# Side-chain edits to a minibinder against a bacterial head decoration protein

Target, head decoration protein: MSNFIGANVTNVTKKNQSDVVIKKVISTVANVTLPEGEEVLEPGQVLVTMNGGATFDVAAVDAEANGILCEALTATGDAEVLLIGVVREKYLTGLDVSHKEHLFANKIILK

Starting binder, 63 residues: SSNLAIIERNPEFFKSLKPGQLQFILFAARKADAEAAAAGGKVPHPRFRFEEKDLSEESLLEA

The site centers on a target strand running from I22 to V29, with which the binder's own strand pairs through backbone hydrogen bonds. Binder helices and loops cover the neighboring target surface, which includes the hydrophobic I26 and I84, a loop around G52, and the stretch from A105 to K107. Target K23, D78, E80 and K107 form salt bridges with the starting binder.

All structures and outcomes here come from computation, not from laboratory measurement. Each step edits the current lead, the best design so far, and is ranked against it.

## 1. E to K at position 57 and L to G at position 61

Changing E to K at position 57 and L to G at position 61 leaves predicted binding about the same. Both sit in the binder's last helix. Position 57 loses its salt bridge to target K107, while position 61 only grazes target K111 with either residue. Backbone hydrogen bonds to target V25 and K23 also disappear, and binder L60 gains contact with target I109. Neither edit is kept.

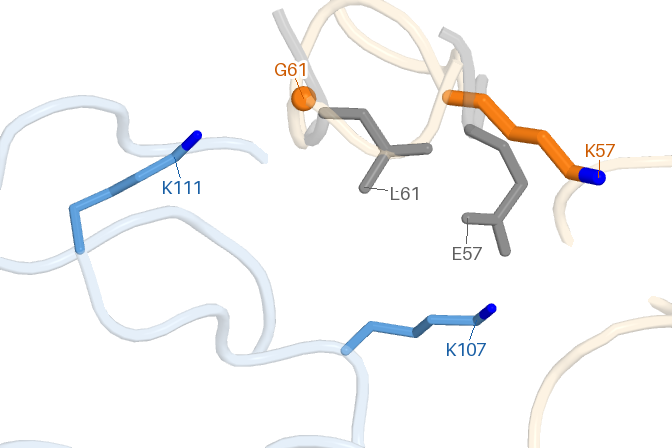
E to K at position 57 and L to G at position 61, with old side chains gray, new ones orange, and target K107 and K111 blue. In every panel, a dashed line is a polar contact in that particular model; the text follows the consensus of the predictions, so the two can differ.

## 2. F to Y at position 48

F to Y at position 48 ranks level with the current lead. The added hydroxyl accompanies a shift of this strand residue from target I26 and T28 to V29. Binder R47 also changes partners, leaving target D78 for a salt bridge with E71. The rearrangement brings no net advantage, and F48 stays.

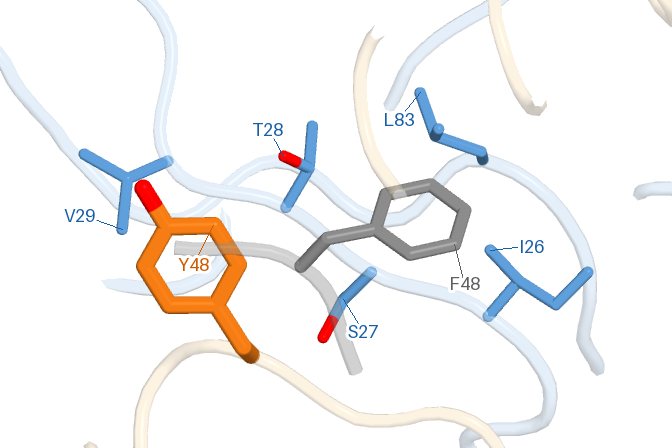
F to Y at position 48, with target I26 to V29 and L83.

## 3. R to Y at position 47

Predicted binding is essentially unchanged by R to Y at position 47. In the loop before the binder's strand, tyrosine retains the packing and backbone pairing with target V29 but loses the salt bridge to D78 and a hydrogen bond to T28. Those polar contacts appear dispensable. The edit is set aside.

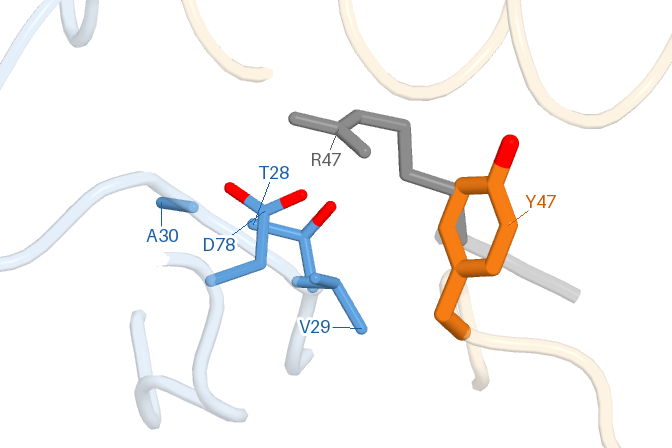
R to Y at position 47, with target T28, V29, A30 and D78.

## 4. L to M at position 60

With L to M at position 60, the design ranks about the same. Leucine in the last helix rests against target I84, G85 and K107, and the longer, more flexible methionine also reaches V25, V86 and I109. Touching more of this largely nonpolar patch is not enough to displace the current lead.

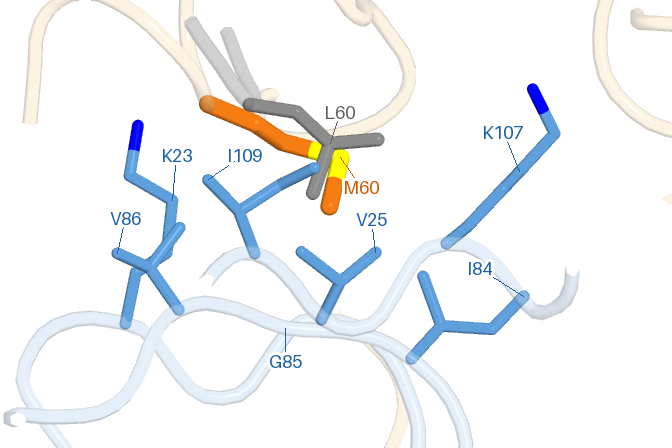
L to M at position 60, with target V25, I84 to V86, K107 and I109.

## 5. F to Y at position 24

F to Y at position 24 makes no appreciable difference to the ranking. Phenylalanine in the binder's third helix contacts target G52. Tyrosine adds contacts with target T49 and L83 and a hydrogen bond to the backbone of N66. The cost of taking its hydroxyl out of water may offset these gains. The edit is not kept.

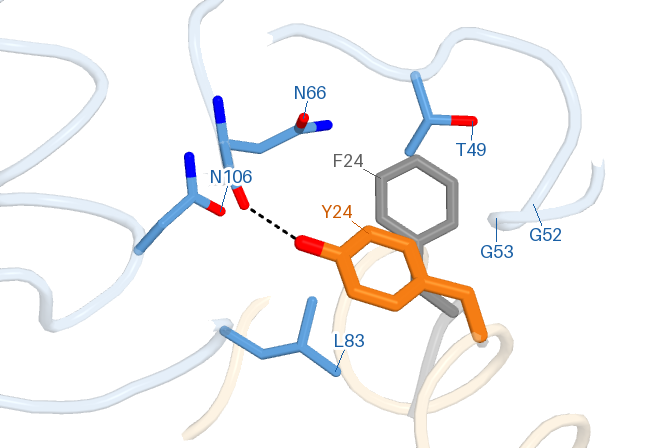
F to Y at position 24, with target T49, G52, N66 and L83.

## 6. S to A at position 59

The ranking holds steady after S to A at position 59. Removing the hydroxyl from this last-helix residue ends its side-chain hydrogen bond to target K23, although its backbone bond survives. Binder L60 gains contact with target V25. The hydroxyl seems to matter little, and the current lead stands.

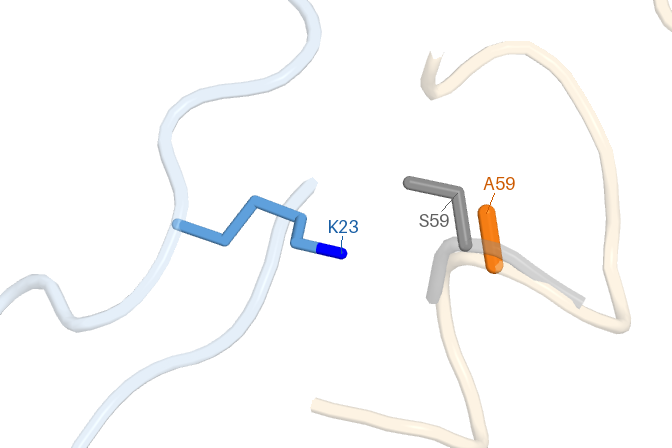
S to A at position 59, beside target K23.

## 7. D to F at position 54

D to F at position 54 ranks neither better nor worse. Both loop residues lie against target K23 and V25, but phenylalanine cannot form the salt bridge to K23. Binder S59 loses a hydrogen bond to that lysine, while binder K18 gains one to target N106. The starting design remains the current lead.

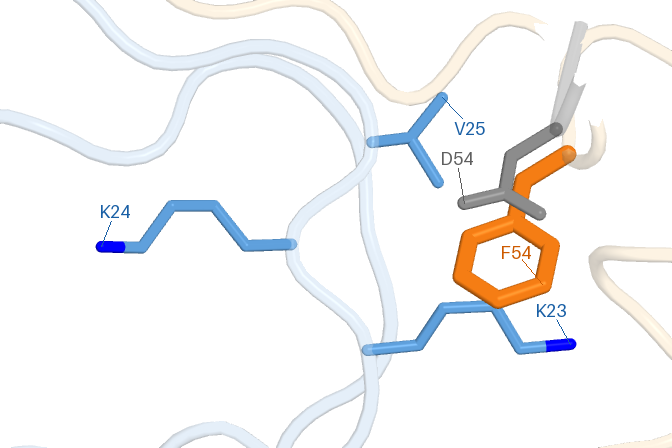
D to F at position 54, with target K23, K24 and V25.

## 8. F to I at position 24

F to I at position 24 improves predicted binding, and the variant becomes the current lead. Where phenylalanine meets target G52, isoleucine fits among T49, G52, G53, N66 and L83. Along the same helix, binder I25 gains contact with target L83, and binder Q21 trades its hydrogen bond to the target backbone at N106 for bonds at N66 and L83. Binder F13 loses contact with target I84.

Tyrosine reaches much of this surface in step 5 without benefit, so shape is the likelier explanation. A compact, branched side chain may let the helix seat better than either aromatic ring does.

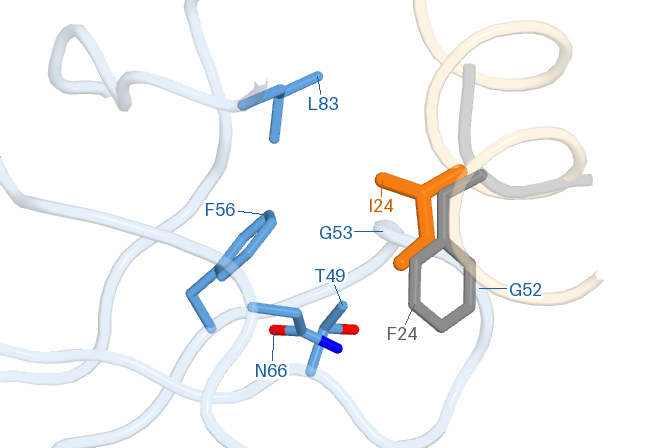
F to I at position 24, with target T49, G52, G53, F56, N66 and L83.

## 9. K to P at position 18

K to P at position 18 leaves the ranking where it is. Lysine in the loop before the third helix contacts target A105, and proline contacts both A105 and N106. The loop appears to accept proline's restricted backbone, but the edit is not adopted at this step.

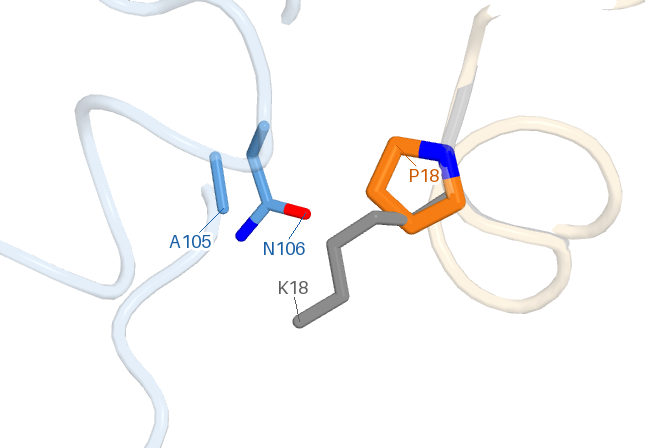
K to P at position 18, with target A105 and N106.

## 10. F to M at position 48

After F to M at position 48, the design ranks far better and takes over as the current lead. Phenylalanine rests on target I26, whereas methionine only brushes I26, S27 and T28. Binder E51 gains packing against target V25, binder E62 replaces D54 as the salt-bridge partner of target K23, and binder I25 and A63 each lose a contact.

These contacts do not explain so large a gain. One possibility is that a flexible side chain suits the paired strands better than the rigid ring of phenylalanine or tyrosine.

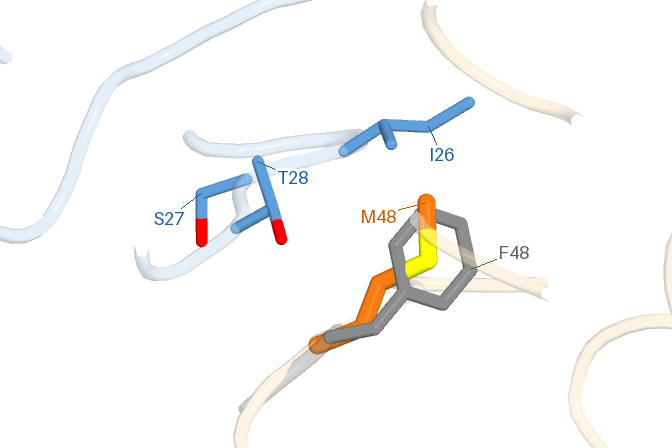
F to M at position 48, with target I26, S27 and T28.

## 11. F to Y at position 27

F to Y at position 27 has little effect on predicted binding. Either ring extends from the third helix to target G53 and A54, and the hydroxyl finds no new partner. Elsewhere, packing on target I84 and V86 increases and binder E62 loses its salt bridge. F27 is retained.

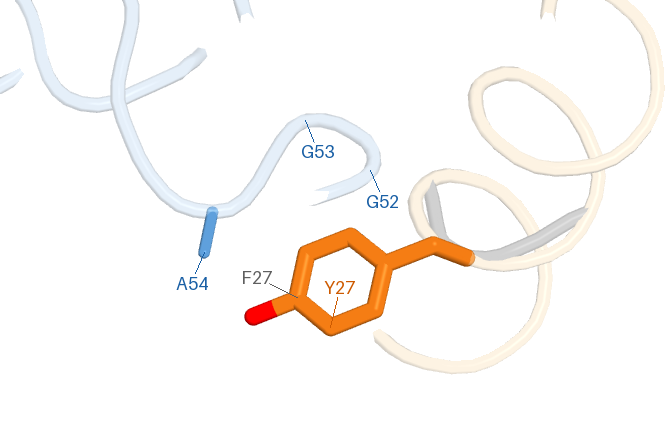
F to Y at position 27, with target G52, G53 and A54.

## 12. A to R at position 63

The variant with A to R at position 63 ranks alongside the current lead. The binder's last residue only skims target K111 in either form, so the long, charged side chain probably stays mostly in solvent. Binder Q21 loses its hydrogen bond to target N66. The edit is dropped.

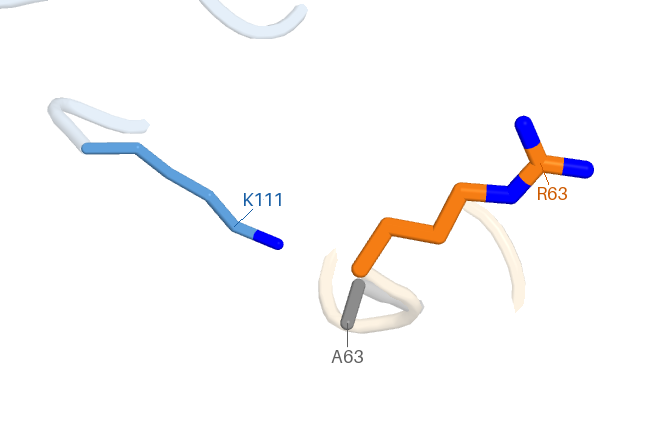
A to R at position 63, near target K111.

## 13. E to Q at position 57

Predicted binding stays much the same with E to Q at position 57. The neutral amide replaces the salt bridge to target K107 with a hydrogen bond, and binder E62 loses its bridge to target K23. Together with step 1, this suggests that position 57 needs no negative charge. The current lead stands.

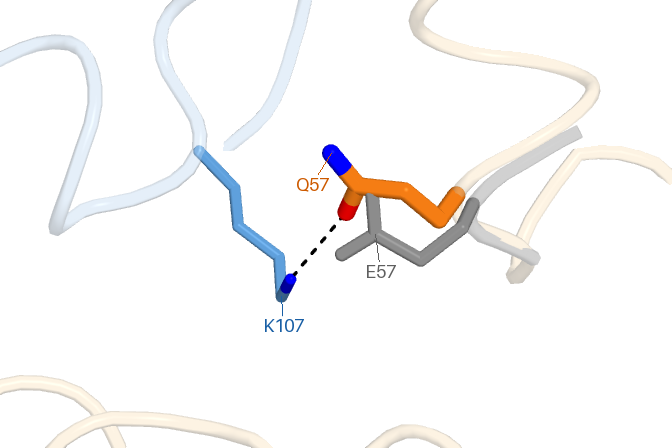
E to Q at position 57, beside target K107.

## 14. E to N at position 62

E to N at position 62 produces no clear change in rank. Glutamate in the last helix bridges to target K23 and hydrogen-bonds through its backbone to K111, whereas asparagine makes no consistent contact. Binder D54 resumes its bridge to target K23, which may compensate. The edit is not carried forward.

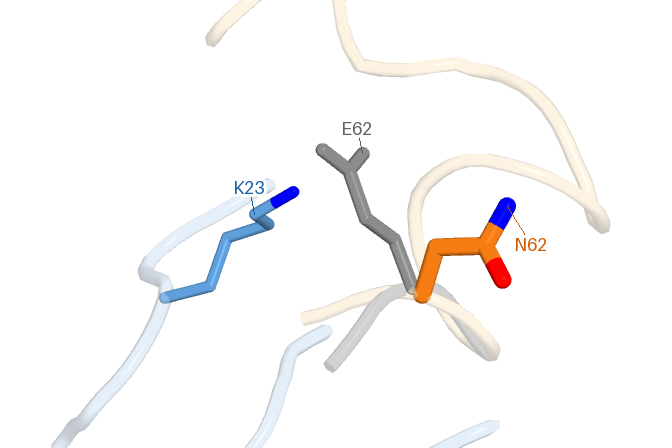
E to N at position 62, with target K23.

## 15. K to P at position 18 and F to I at position 50

Together, K to P at position 18 and F to I at position 50 rank better, and both enter the current lead. Proline again adds target N106 to the contact with A105. In the binder's strand, isoleucine lies against target I26, as phenylalanine does. Binder L17 and I25 gain contacts with target I84 and I26, respectively, while binder F13 loses target K107.

Proline alone is neutral in step 9, which hints at a role for I50. However, that step uses an earlier lead and I50 is never tested alone, so the credit belongs to the pair.

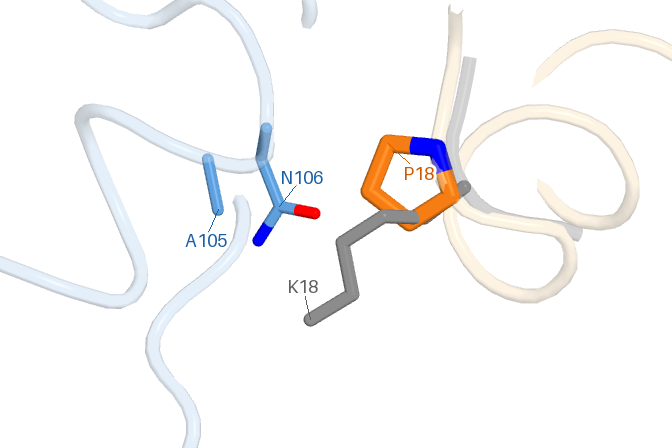
K to P at position 18, shown with target A105 and N106.

## 16. R to M at position 47

R to M at position 47 ranks about equal to the current lead. Backbone pairing with target V29 persists, while packing on V29 and the salt bridge to target D78 are lost. As in step 3, the main chain appears more important here than the charge. R47 stays.

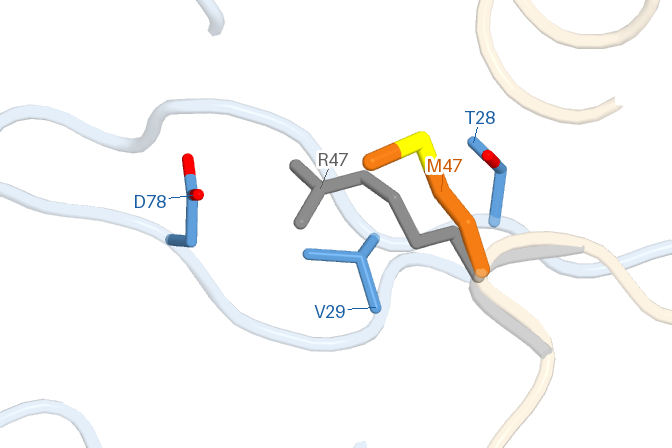
R to M at position 47, with target T28, V29 and D78.

## 17. Q to K at position 21

Changing Q to K at position 21 leaves predicted binding effectively unchanged. Both side chains donate hydrogen bonds from the third helix to the target backbone at N66 and L83, which may explain their equivalence. Lysine adds packing on target L83, but binder P18, I24 and I25 each lose a contact. Q21 is kept.

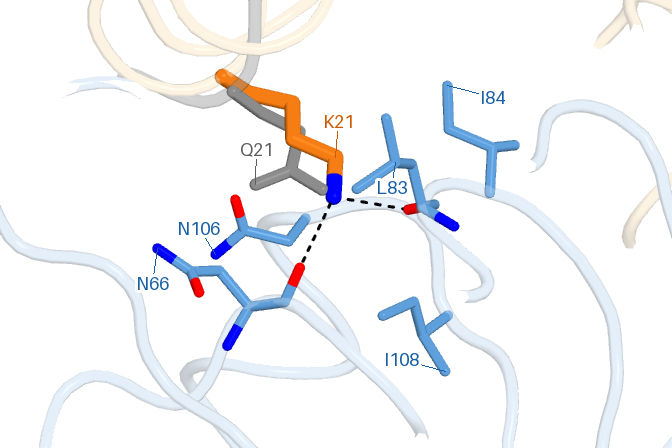
Q to K at position 21, with target N66, L83, I84, N106 and I108.

## 18. F to S at position 14 and L to S at position 17

With F to S at position 14 and L to S at position 17, predicted binding is greatly reduced. In the current lead, F14 in the second helix covers target I26, and binder L17 in the following loop lies against target I84 and K107. The variant cannot be placed reliably on the target, so its contacts are unknown.

Small, polar serines probably remove hydrophobic packing that supports the interface, the binder's fold or both. Neither edit can be blamed individually, and both are discarded.

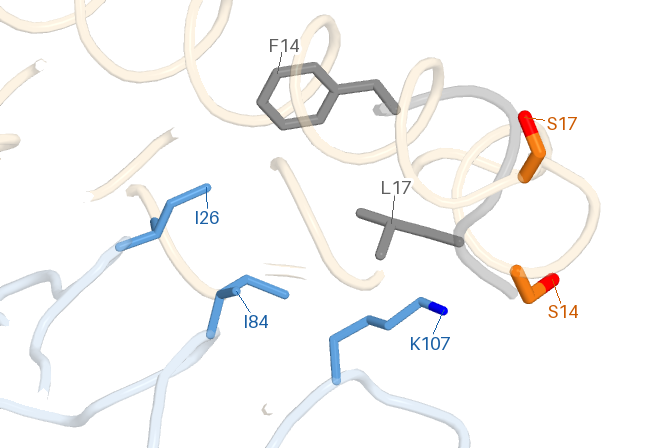
F to S at position 14 and L to S at position 17, overlaid on the current lead's pose, with target I26, I84 and K107.

## 19. L to V at position 55

L to V at position 55 does not noticeably move the ranking. Leucine in this binder loop reaches target I26, while the shorter valine makes only glancing contact with V25. Other binder residues may cover target I26 well enough. The edit is not adopted.

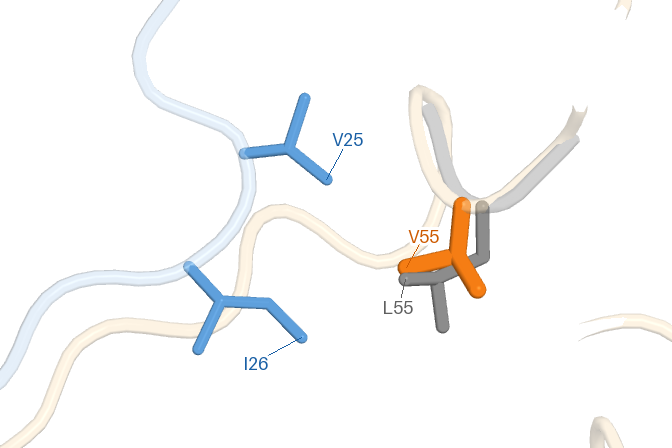
L to V at position 55, with target V25 and I26.

## The final design and the target's preferences

The best design is the lead from step 15, which ranks far better than the start and has a confidently predicted interface. It carries K to P at position 18, F to I at position 24, F to M at position 48 and F to I at position 50.

Final binder: SSNLAIIERNPEFFKSLPPGQLQIILFAARKADAEAAAAGGKVPHPRMRIEEKDLSEESLLEA

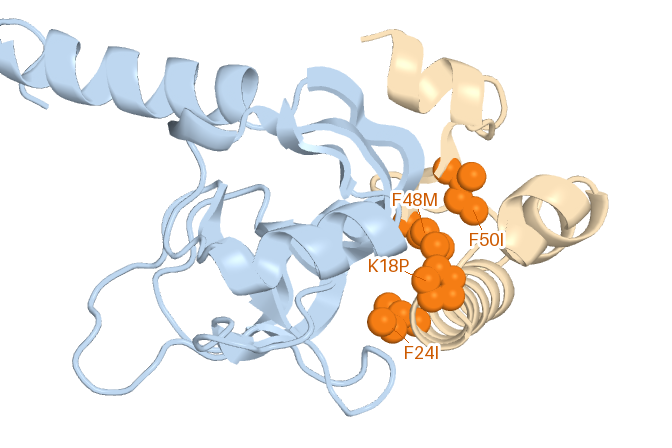
The final complex, with the target pale blue, the binder pale orange and side chains that differ from the start as orange spheres.

The predictions favor a binder that pairs with the target's strand and covers the adjacent hydrophobic surface. The backbones of binder positions 47, 49 and 51 pair with target V29, S27 and V25. Nonpolar binder residues F13, F14, L17, I25, I50 and L60 cover target I26 and I84. At binder position 21, a hydrogen-bond donor, either glutamine or lysine, engages the target backbone at N66 and L83.

The clearest predicted preferences are for branched isoleucine at binder position 24 and flexible methionine at 48, with phenylalanine and tyrosine best avoided at both. Proline at 18 and isoleucine at 50 are favored as a pair. Individual salt bridges from binder positions 47, 54, 57 and 62 appear replaceable, and extra contacts alone do not ensure a better rank. Above all, the predictions argue against replacing the hydrophobic side chains at binder positions 14 and 17 together with small polar ones.